User: A methionine follows a histidine, a proline and a leucine in a loop of my target, a DUF6950 domain-containing protein from Acidobacteriaceae. What does an antibody Fv need to recognize this site?

The target is MSLPKKQHWHTRAFHPFLVDRAQTPFAWGTNDCALFSADAILANTGVDIATDFRGKYTDKRSAFLLIRSLTGGSTVADAAAYCAQKHGLVEHQHPLMAKRGDLVVVADGDELICGVVHLSGHVISVSESDTVRLPITKVVRSWSV

The starting Fv is VH: QVQLQESGPGLVKPSETLSLTCTVSGFLSEDDSYHWVRQAPGKGLEWLGVINLEGLIFYNTPFTSRLTISVDTSKNQFSLKLSSVTAADTAVYYCARINTRNREHWGQGTLVTVSS VL: EIVLTQSPDFQSVTPKEKVTITCRASQSVSKYLHWYQQKPDQSPKLLIKHASELVSGIPSRFSGSGSGTDFTLTINSLEAEDAATYYCQQGRQVPLTFGQGTKLEIK

Structure prediction before any mutation:
Amino acid sequence: MSLPKKQHWHTRAFHPFLVDRAQTPFAWGTNDCALFSADAILANTGVDIATDFRGKYTDKRSAFLLIRSLTGGSTVADAAAYCAQKHGLVEHQHPLMAKRGDLVVVADGDELICGVVHLSGHVISVSESDTVRLPITKVVRSWSV
Amino acid sequence: QVQLQESGPGLVKPSETLSLTCTVSGFLSEDDSYHWVRQAPGKGLEWLGVINLEGLIFYNTPFTSRLTISVDTSKNQFSLKLSSVTAADTAVYYCARINTRNREHWGQGTLVTVSS
Amino acid sequence: EIVLTQSPDFQSVTPKEKVTITCRASQSVSKYLHWYQQKPDQSPKLLIKHASELVSGIPSRFSGSGSGTDFTLTINSLEAEDAATYYCQQGRQVPLTFGQGTKLEIK
Repeated sequence: MSLPKKQHWHTRAFHPFLVDRAQTPFAWGTNDCALFSADAILANTGVDIATDFRGKYTDKRSAFLLIRSLTGGSTVADAAAYCAQKHGLVEHQHPLMAKRGDLVVVADGDELICGVVHLSGHVISVSESDTVRLPITKVVRSWSV
Repeated sequence: QVQLQESGPGLVKPSETLSLTCTVSGFLSEDDSYHWVRQAPGKGLEWLGVINLEGLIFYNTPFTSRLTISVDTSKNQFSLKLSSVTAADTAVYYCARINTRNREHWGQGTLVTVSS
Repeated sequence: EIVLTQSPDFQSVTPKEKVTITCRASQSVSKYLHWYQQKPDQSPKLLIKHASELVSGIPSRFSGSGSGTDFTLTINSLEAEDAATYYCQQGRQVPLTFGQGTKLEIK
């Protein structure tokens, strides 16, 4: 199952969201990789997949304690899987077949980063150091949105 | 009740281009990926490549210089062209549609023989 | 490229017996290992996705297990119609790859 996207969502929702968020610095609990991704999906679909996380942590430590509390796991991938399962999002059989607007987890070295797929097969997100733009070949998990 | 059907010449001469088309009943979907897989006689399955409607394309490494996969949404078709063929390219060629929400659909396969 | 090695290559089995087929990946594919059945002169048919998720419409005698590099397809109480070649397939990275196949025949 995927979430219904708004009419002309790519140009009328996704692009404006990305432009608006380009100036917003990283912040745990407001604009981290997981909430950035949830906000992109919210912009595109009207559905907030992160309601169990939003407003319930304020720093990295509390974020990962919440992940453990809700999922029993210890990674952002566990949080993404939790939110995806709760909202009936189907995991792709082949993670690299994710399409524009899909929820993904990418691996960058030892770090896992939640993001969404953008044009030309890239993943967009945010991290503590900068805006994340990575090729889709770095995707290790993906869900149809 | 989606059906896929491969079509194209069953015999291709060495050094020429093998050209196949897969016709999908109904419409091509942005939720699907469209794959080509082949199977040499008596051998296993070999993935050739994939395309989707958003322009994502991957080819299996040995084929990157010879293989082109394309899509024509107005005809509900996706196609394979394999240039410079040899006898090693003789195989049954399958097209497949993979969708995360629906079960997979494969064509029945078409045998292509490369022979002078 | 991820190489998938199946065992055994061939097995002749009696109906109602339990059959086990293994697939070993040259590097981790996490849970992105899928099982296909191919009967003579037919296209492949997906049986199990994500290592252990039985596809709708597939008999419950089929099951899968494993994660990472070692995976198993099990057929509990083999039926005559299960005579086929079975392939594992990894979806973790491109190029997508298949195992070499395991042919099951009925004694």

Reply: That is target Met97, and the starting Fv lies across its loop from Glu91 to Arg100. Binder residues carry HC or LC for heavy or light chain, all others are the target's, and numbering is sequential along each chain. Every structure and outcome here is computed, and none has been checked by experiment.

User: What does HC R101N do?

Reply: Predicted affinity is higher, and this variant becomes the incumbent, the design that further mutations build on. In CDR-H3, HC Arg101 lies against target Met1 and Ser2 and hydrogen-bonds to the serine. The shorter, neutral asparagine bonds to the Met1 backbone instead. Its neighbor HC Asn102 also gains hydrogen bonds to the backbone of target Glu91 and Gln93, so part of the benefit may come from the loop settling differently.

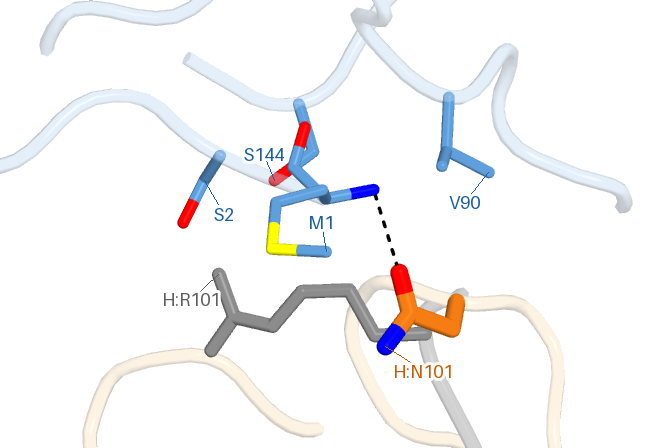
HC R101N is shown near target Met1 and Ser2, with the old side chain gray, the new one orange and target residues blue. In every panel, a dashed line is a polar contact in that particular model; the discussion ignores those that don't recur across predictions.

User: What about HC L56H, HC T100N and LC G91M together?

Reply: The combination is computed to be highly unfavorable, so the incumbent stays. Beforehand, HC Leu56 in CDR-H2 rests on target Met97, HC Thr100 in CDR-H3 grazes Lys99, and LC Gly91 in CDR-L3 skims Gln93, His94 and Pro95. The variant cannot be placed reliably on the target, leaving no new contacts to interpret and no single mutation to blame.

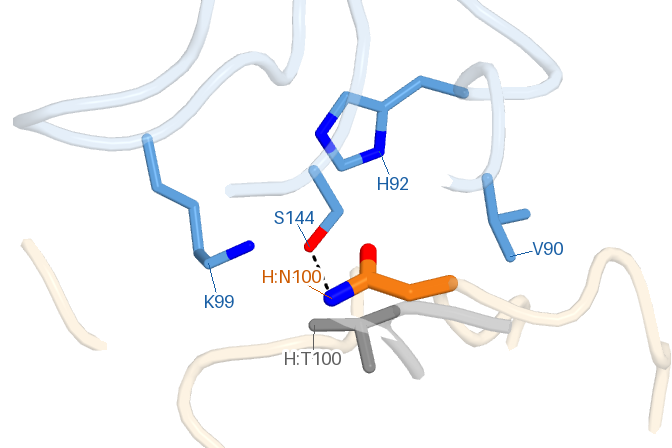
HC T100N appears with target Val90, His92, Lys99 and Ser144.

User: How does LC Y32N fare?

Reply: It is predicted to destabilize the complex severely and is dropped. LC Tyr32, in CDR-L1, hydrogen-bonds to target Glu91 and packs against both Glu91 and Pro95. Asparagine makes only glancing contact, and the adjacent LC Lys31 loses its salt bridge to Glu91. A small amide probably lacks both the reach to the carboxylate and the broad face that covers proline.

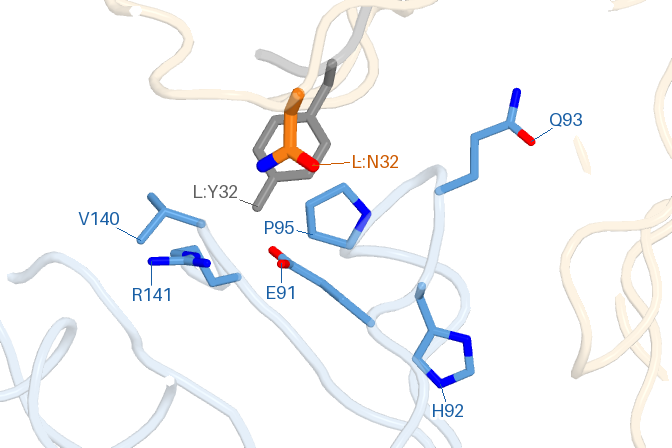
LC Y32N is drawn beside target Glu91, Pro95 and Arg141.

User: And HC S33W?

Reply: This mutation is predicted to be advantageous and joins the incumbent. HC Ser33, in CDR-H1, hardly reaches target Met97. Tryptophan packs against it and hydrogen-bonds to the backbone of Met97 and Ala98. An indole plausibly suits this spot because it offers a wide surface to the methionine and an NH to the main chain. Elsewhere, LC Leu96 gains packing on Met97 and LC Lys49 on Gln93, although HC Glu54 and LC Tyr36 lose hydrogen bonds.

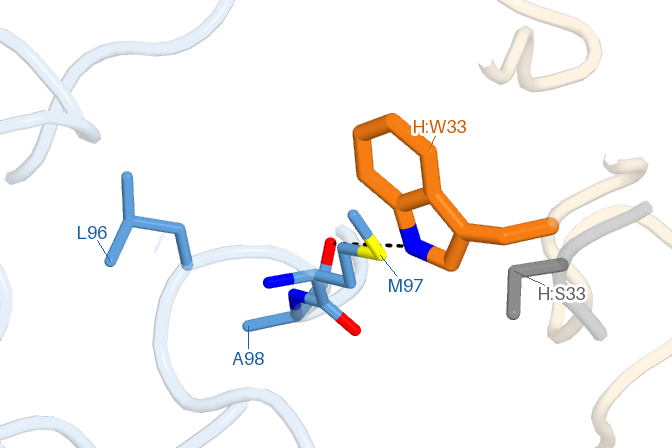
HC S33W is shown with target Leu96, Met97 and Ala98.

User: What happens with HC F58L?

Reply: Predicted affinity is lower, so the phenylalanine stays. HC Phe58, in CDR-H2, leans on target Thr137, whereas leucine finds no lasting contact. HC Trp33 also loses its bond to the Ala98 backbone. Hydrophobicity alone seems insufficient here without the reach of the ring.

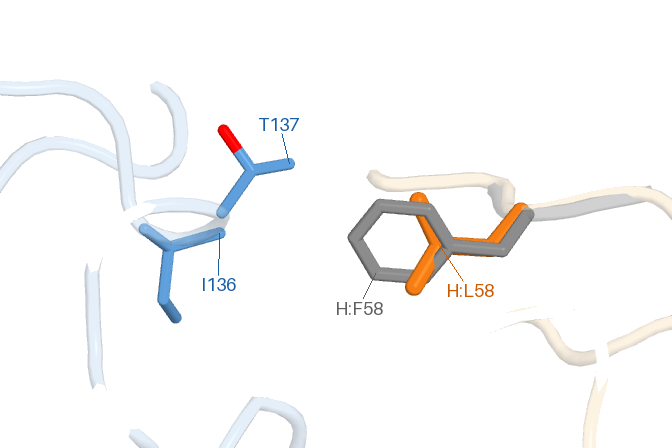
HC F58L appears next to target Ile136 and Thr137.

User: Suppose HC W33V, HC H35M and LC Y32L are combined?

Reply: That variant is far inferior by the score and is set aside. HC Val33 still touches target Met97, but its side chain cannot make the tryptophan's hydrogen bonds. HC His35, in CDR-H1, packs on Met97, and its replacement makes no steady contact. LC Leu32 keeps Pro95 but gives up the bond to Glu91, and the LC Lys31 salt bridge disappears again. Lost polar contacts are a likely cause, though each mutation's share is unknown.

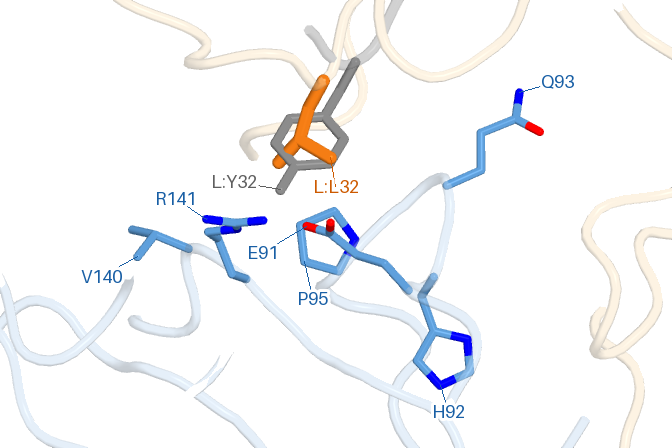
LC Y32L is drawn with target Glu91, Pro95 and Arg141.

User: What does LC G91Y do by itself?

Reply: It is predicted to be very damaging, and the incumbent is unchanged. LC Gly91 lightly touches target Gln93, His94 and Pro95, and with tyrosine no dependable binding arrangement emerges. The target loop may pass too close to leave room for a ring.

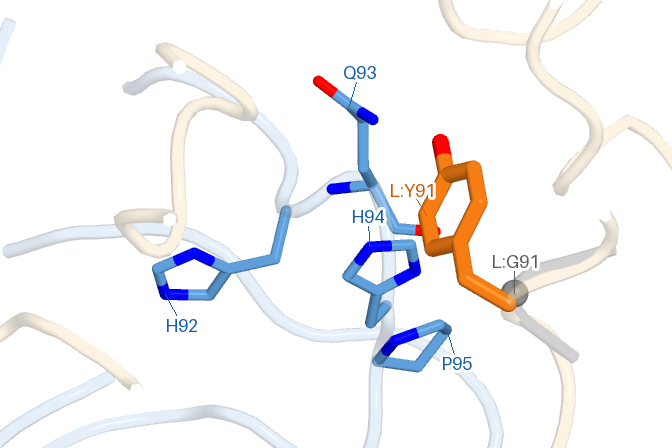
LC G91Y is laid onto the earlier design's pose, beside target Gln93, His94 and Pro95.

User: And LC G91N?

Reply: Predicted affinity is again much lower, so glycine remains. Its light contact with target Gln93 through Pro95 gives way to another uncertain placement. Since even a modest polar side chain fares so poorly, the position may need glycine's tiny size or its backbone freedom.

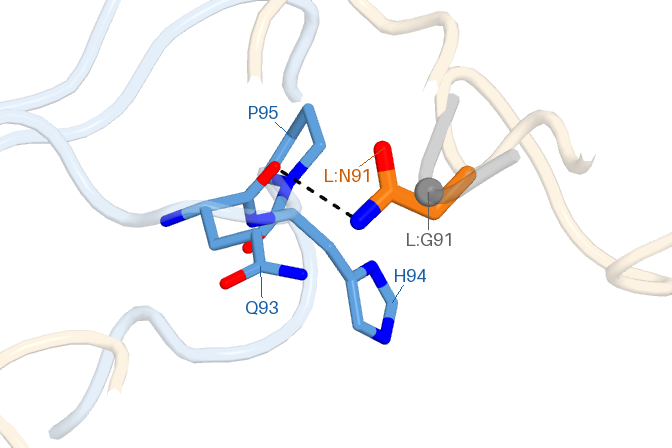
LC G91N is shown with target Gln93, His94 and Pro95.

User: How about HC D31P, HC L56I and HC E104V?

Reply: The set is predicted to be tolerated, with no real change, and is not carried forward. In CDR-H1, HC Pro31 packs on target Lys99 as the aspartate does. HC Leu56 and its isoleucine replacement both just brush Gly121. In CDR-H3, valine loses the hydrogen bond from HC Glu104 to target Gln93. Other contacts also lapse, including HC Phe58 on Thr137, so the contacts do not readily explain the even result.

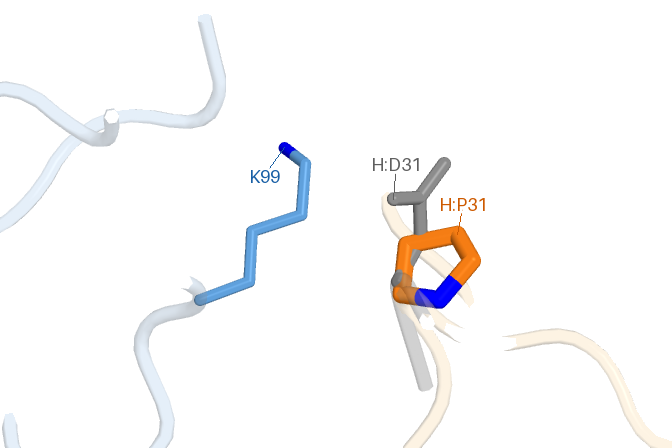
HC D31P appears beside target Lys99.

User: What comes of LC R92L?

Reply: Predicted affinity is about the same, and the incumbent stands. LC Arg92, in CDR-L3, lies against target Val140, while leucine only grazes Pro95, Leu96 and Val140. Neither the charge nor that packing appears to matter much.

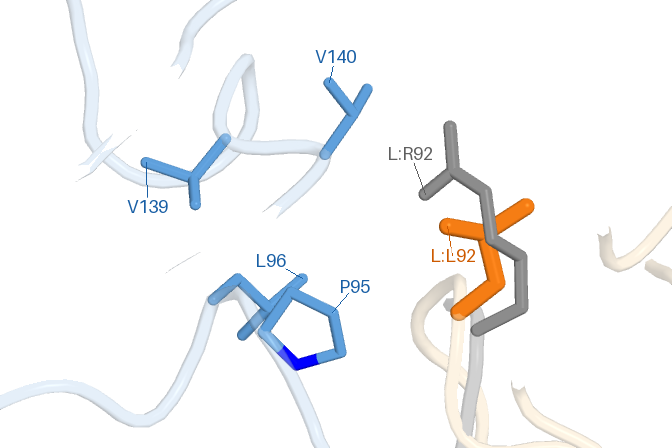
LC R92L is drawn near target Pro95, Leu96 and Val140.

User: What about HC D31Q with LC K31R and LC H34M?

Reply: Together they are computed to be unfavorable and are not kept. HC Gln31 preserves the packing on target Lys99. LC Arg31, like the lysine, pairs with Glu91 while sitting near the positive Arg141. In CDR-L1, LC Met34 still packs on Gln93 but lacks the histidine's hydrogen bond to its backbone, and LC Lys49 loses its packing there. That missing bond is a reasonable suspect, though no variant isolates it.

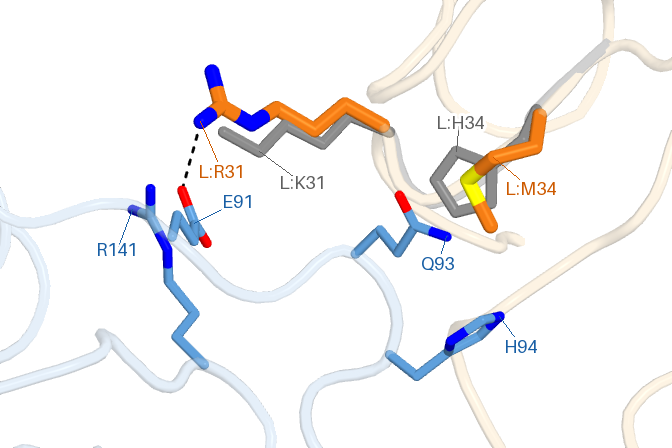
LC K31R and LC H34M are shown with target Glu91, Gln93, His94 and Arg141.

User: And HC I98H, HC T100S and LC R92V?

Reply: This variant is predicted to stabilize the complex and becomes the incumbent. In CDR-H3, HC Ile98 scarcely meets target His94, whereas histidine packs on both Gln93 and His94. HC Ser100 gives up the threonine's packing on Lys99, and LC Val92 the arginine's on Val140. Meanwhile, HC Glu54 gains hydrogen bonds to the side chain and backbone of target Ser120, and HC Glu104 loses its bond to Gln93. A flat, polar ring may suit this polar stretch better than isoleucine, but the credit belongs to the set.

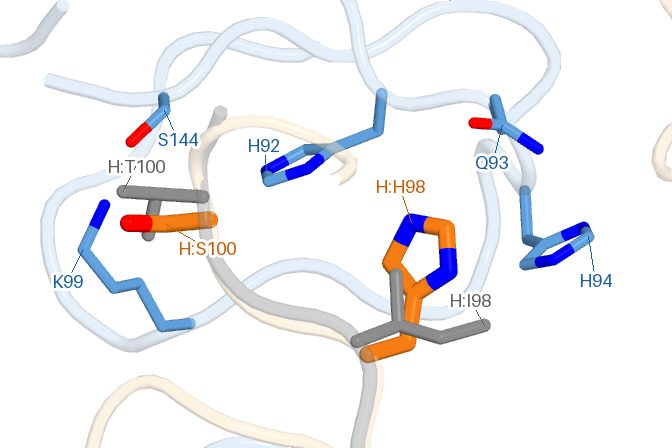
HC T100S and HC I98H appear with target His92, Gln93, His94 and Lys99.

User: What do HC N52T, HC S100V and LC G91D do?

Reply: They are predicted to be strongly damaging, so the incumbent holds. Before the change, HC Asn52 in CDR-H2 hydrogen-bonds to target Ser120, while HC Ser100 and LC Gly91 touch the target only lightly. Afterward there is no trustworthy pose. Losing the glycine could be enough, given its single mutations, but the other changes may contribute.

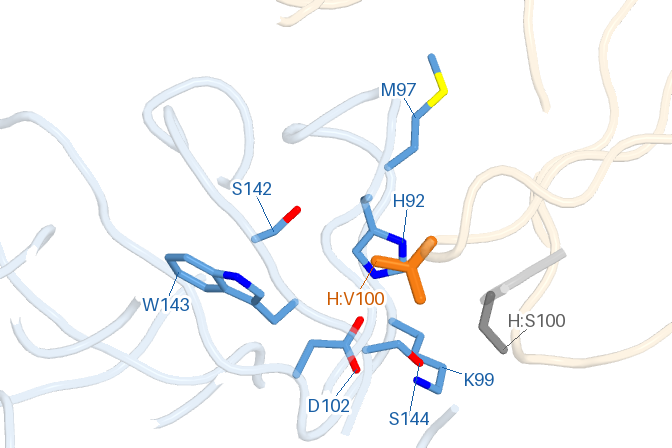
HC S100V is laid onto the earlier design's pose, near target His92, Lys99 and Ser144.

User: How does LC Y32R compare?

Reply: By the score it is far inferior, and tyrosine is retained. In the incumbent, LC Tyr32 hydrogen-bonds to both target Glu91 and Arg141 and packs on Glu91 and Pro95. Arginine keeps Pro95 and forms a salt bridge with Glu91, but brings its positive charge close to Arg141. HC Glu54 and HC Leu56 also lose contacts with Ser120. Repulsion and the missing ring probably outweigh the new ion pair.

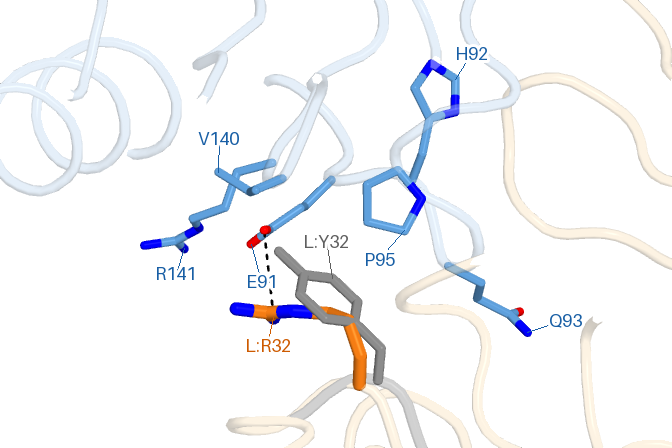
LC Y32R is drawn among target Glu91, Pro95 and Arg141.

User: Which design is best overall?

Reply: It is the incumbent carrying HC S33W, HC I98H, HC T100S, HC R101N and LC R92V. Its predicted affinity is much higher than that of the starting Fv, and its interface is modeled with confidence.

Its sequence is VH: QVQLQESGPGLVKPSETLSLTCTVSGFLSEDDWYHWVRQAPGKGLEWLGVINLEGLIFYNTPFTSRLTISVDTSKNQFSLKLSSVTAADTAVYYCARHNSNNREHWGQGTLVTVSS VL: EIVLTQSPDFQSVTPKEKVTITCRASQSVSKYLHWYQQKPDQSPKLLIKHASELVSGIPSRFSGSGSGTDFTLTINSLEAEDAATYYCQQGVQVPLTFGQGTKLEIK

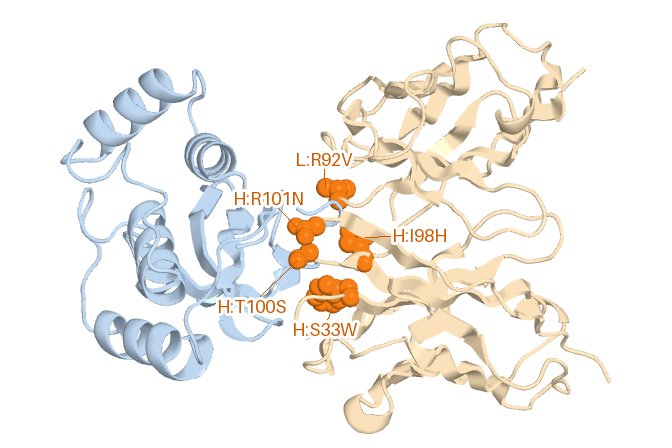
The whole final complex shows the target in pale blue, the binder in pale orange and the side chains that differ from the start as orange spheres.

User: So what does this target want from a binder?

Reply: The predictions favor side chains that pack against the target loop from Glu91 to Met97 while also hydrogen-bonding to it. Target Met97 suits the indole of HC Trp33, supported by HC His35, HC Val50 and LC Leu96. Glu91 and Pro95 suit the neutral, hydroxyl-bearing ring of LC Tyr32, with LC Lys31 supplying a salt bridge. Around Gln93 and His94, the favored design uses polar groups: LC His34, LC His50, HC His98 and HC Asn102, with asparagine preferred over arginine at HC position 101. Beyond that loop, HC Asn52 and HC Glu54 bond to target Ser120, and the aromatic HC Phe58 reaches Thr137.

The predictions argue against replacing LC Gly91, putting a small, aliphatic or positive residue in place of LC Tyr32, or trading HC Phe58 for leucine. Nonpolar replacements for HC Trp33 and LC His34 also look risky, though that evidence comes from combined mutations. HC position 31 and LC position 92 appear more forgiving.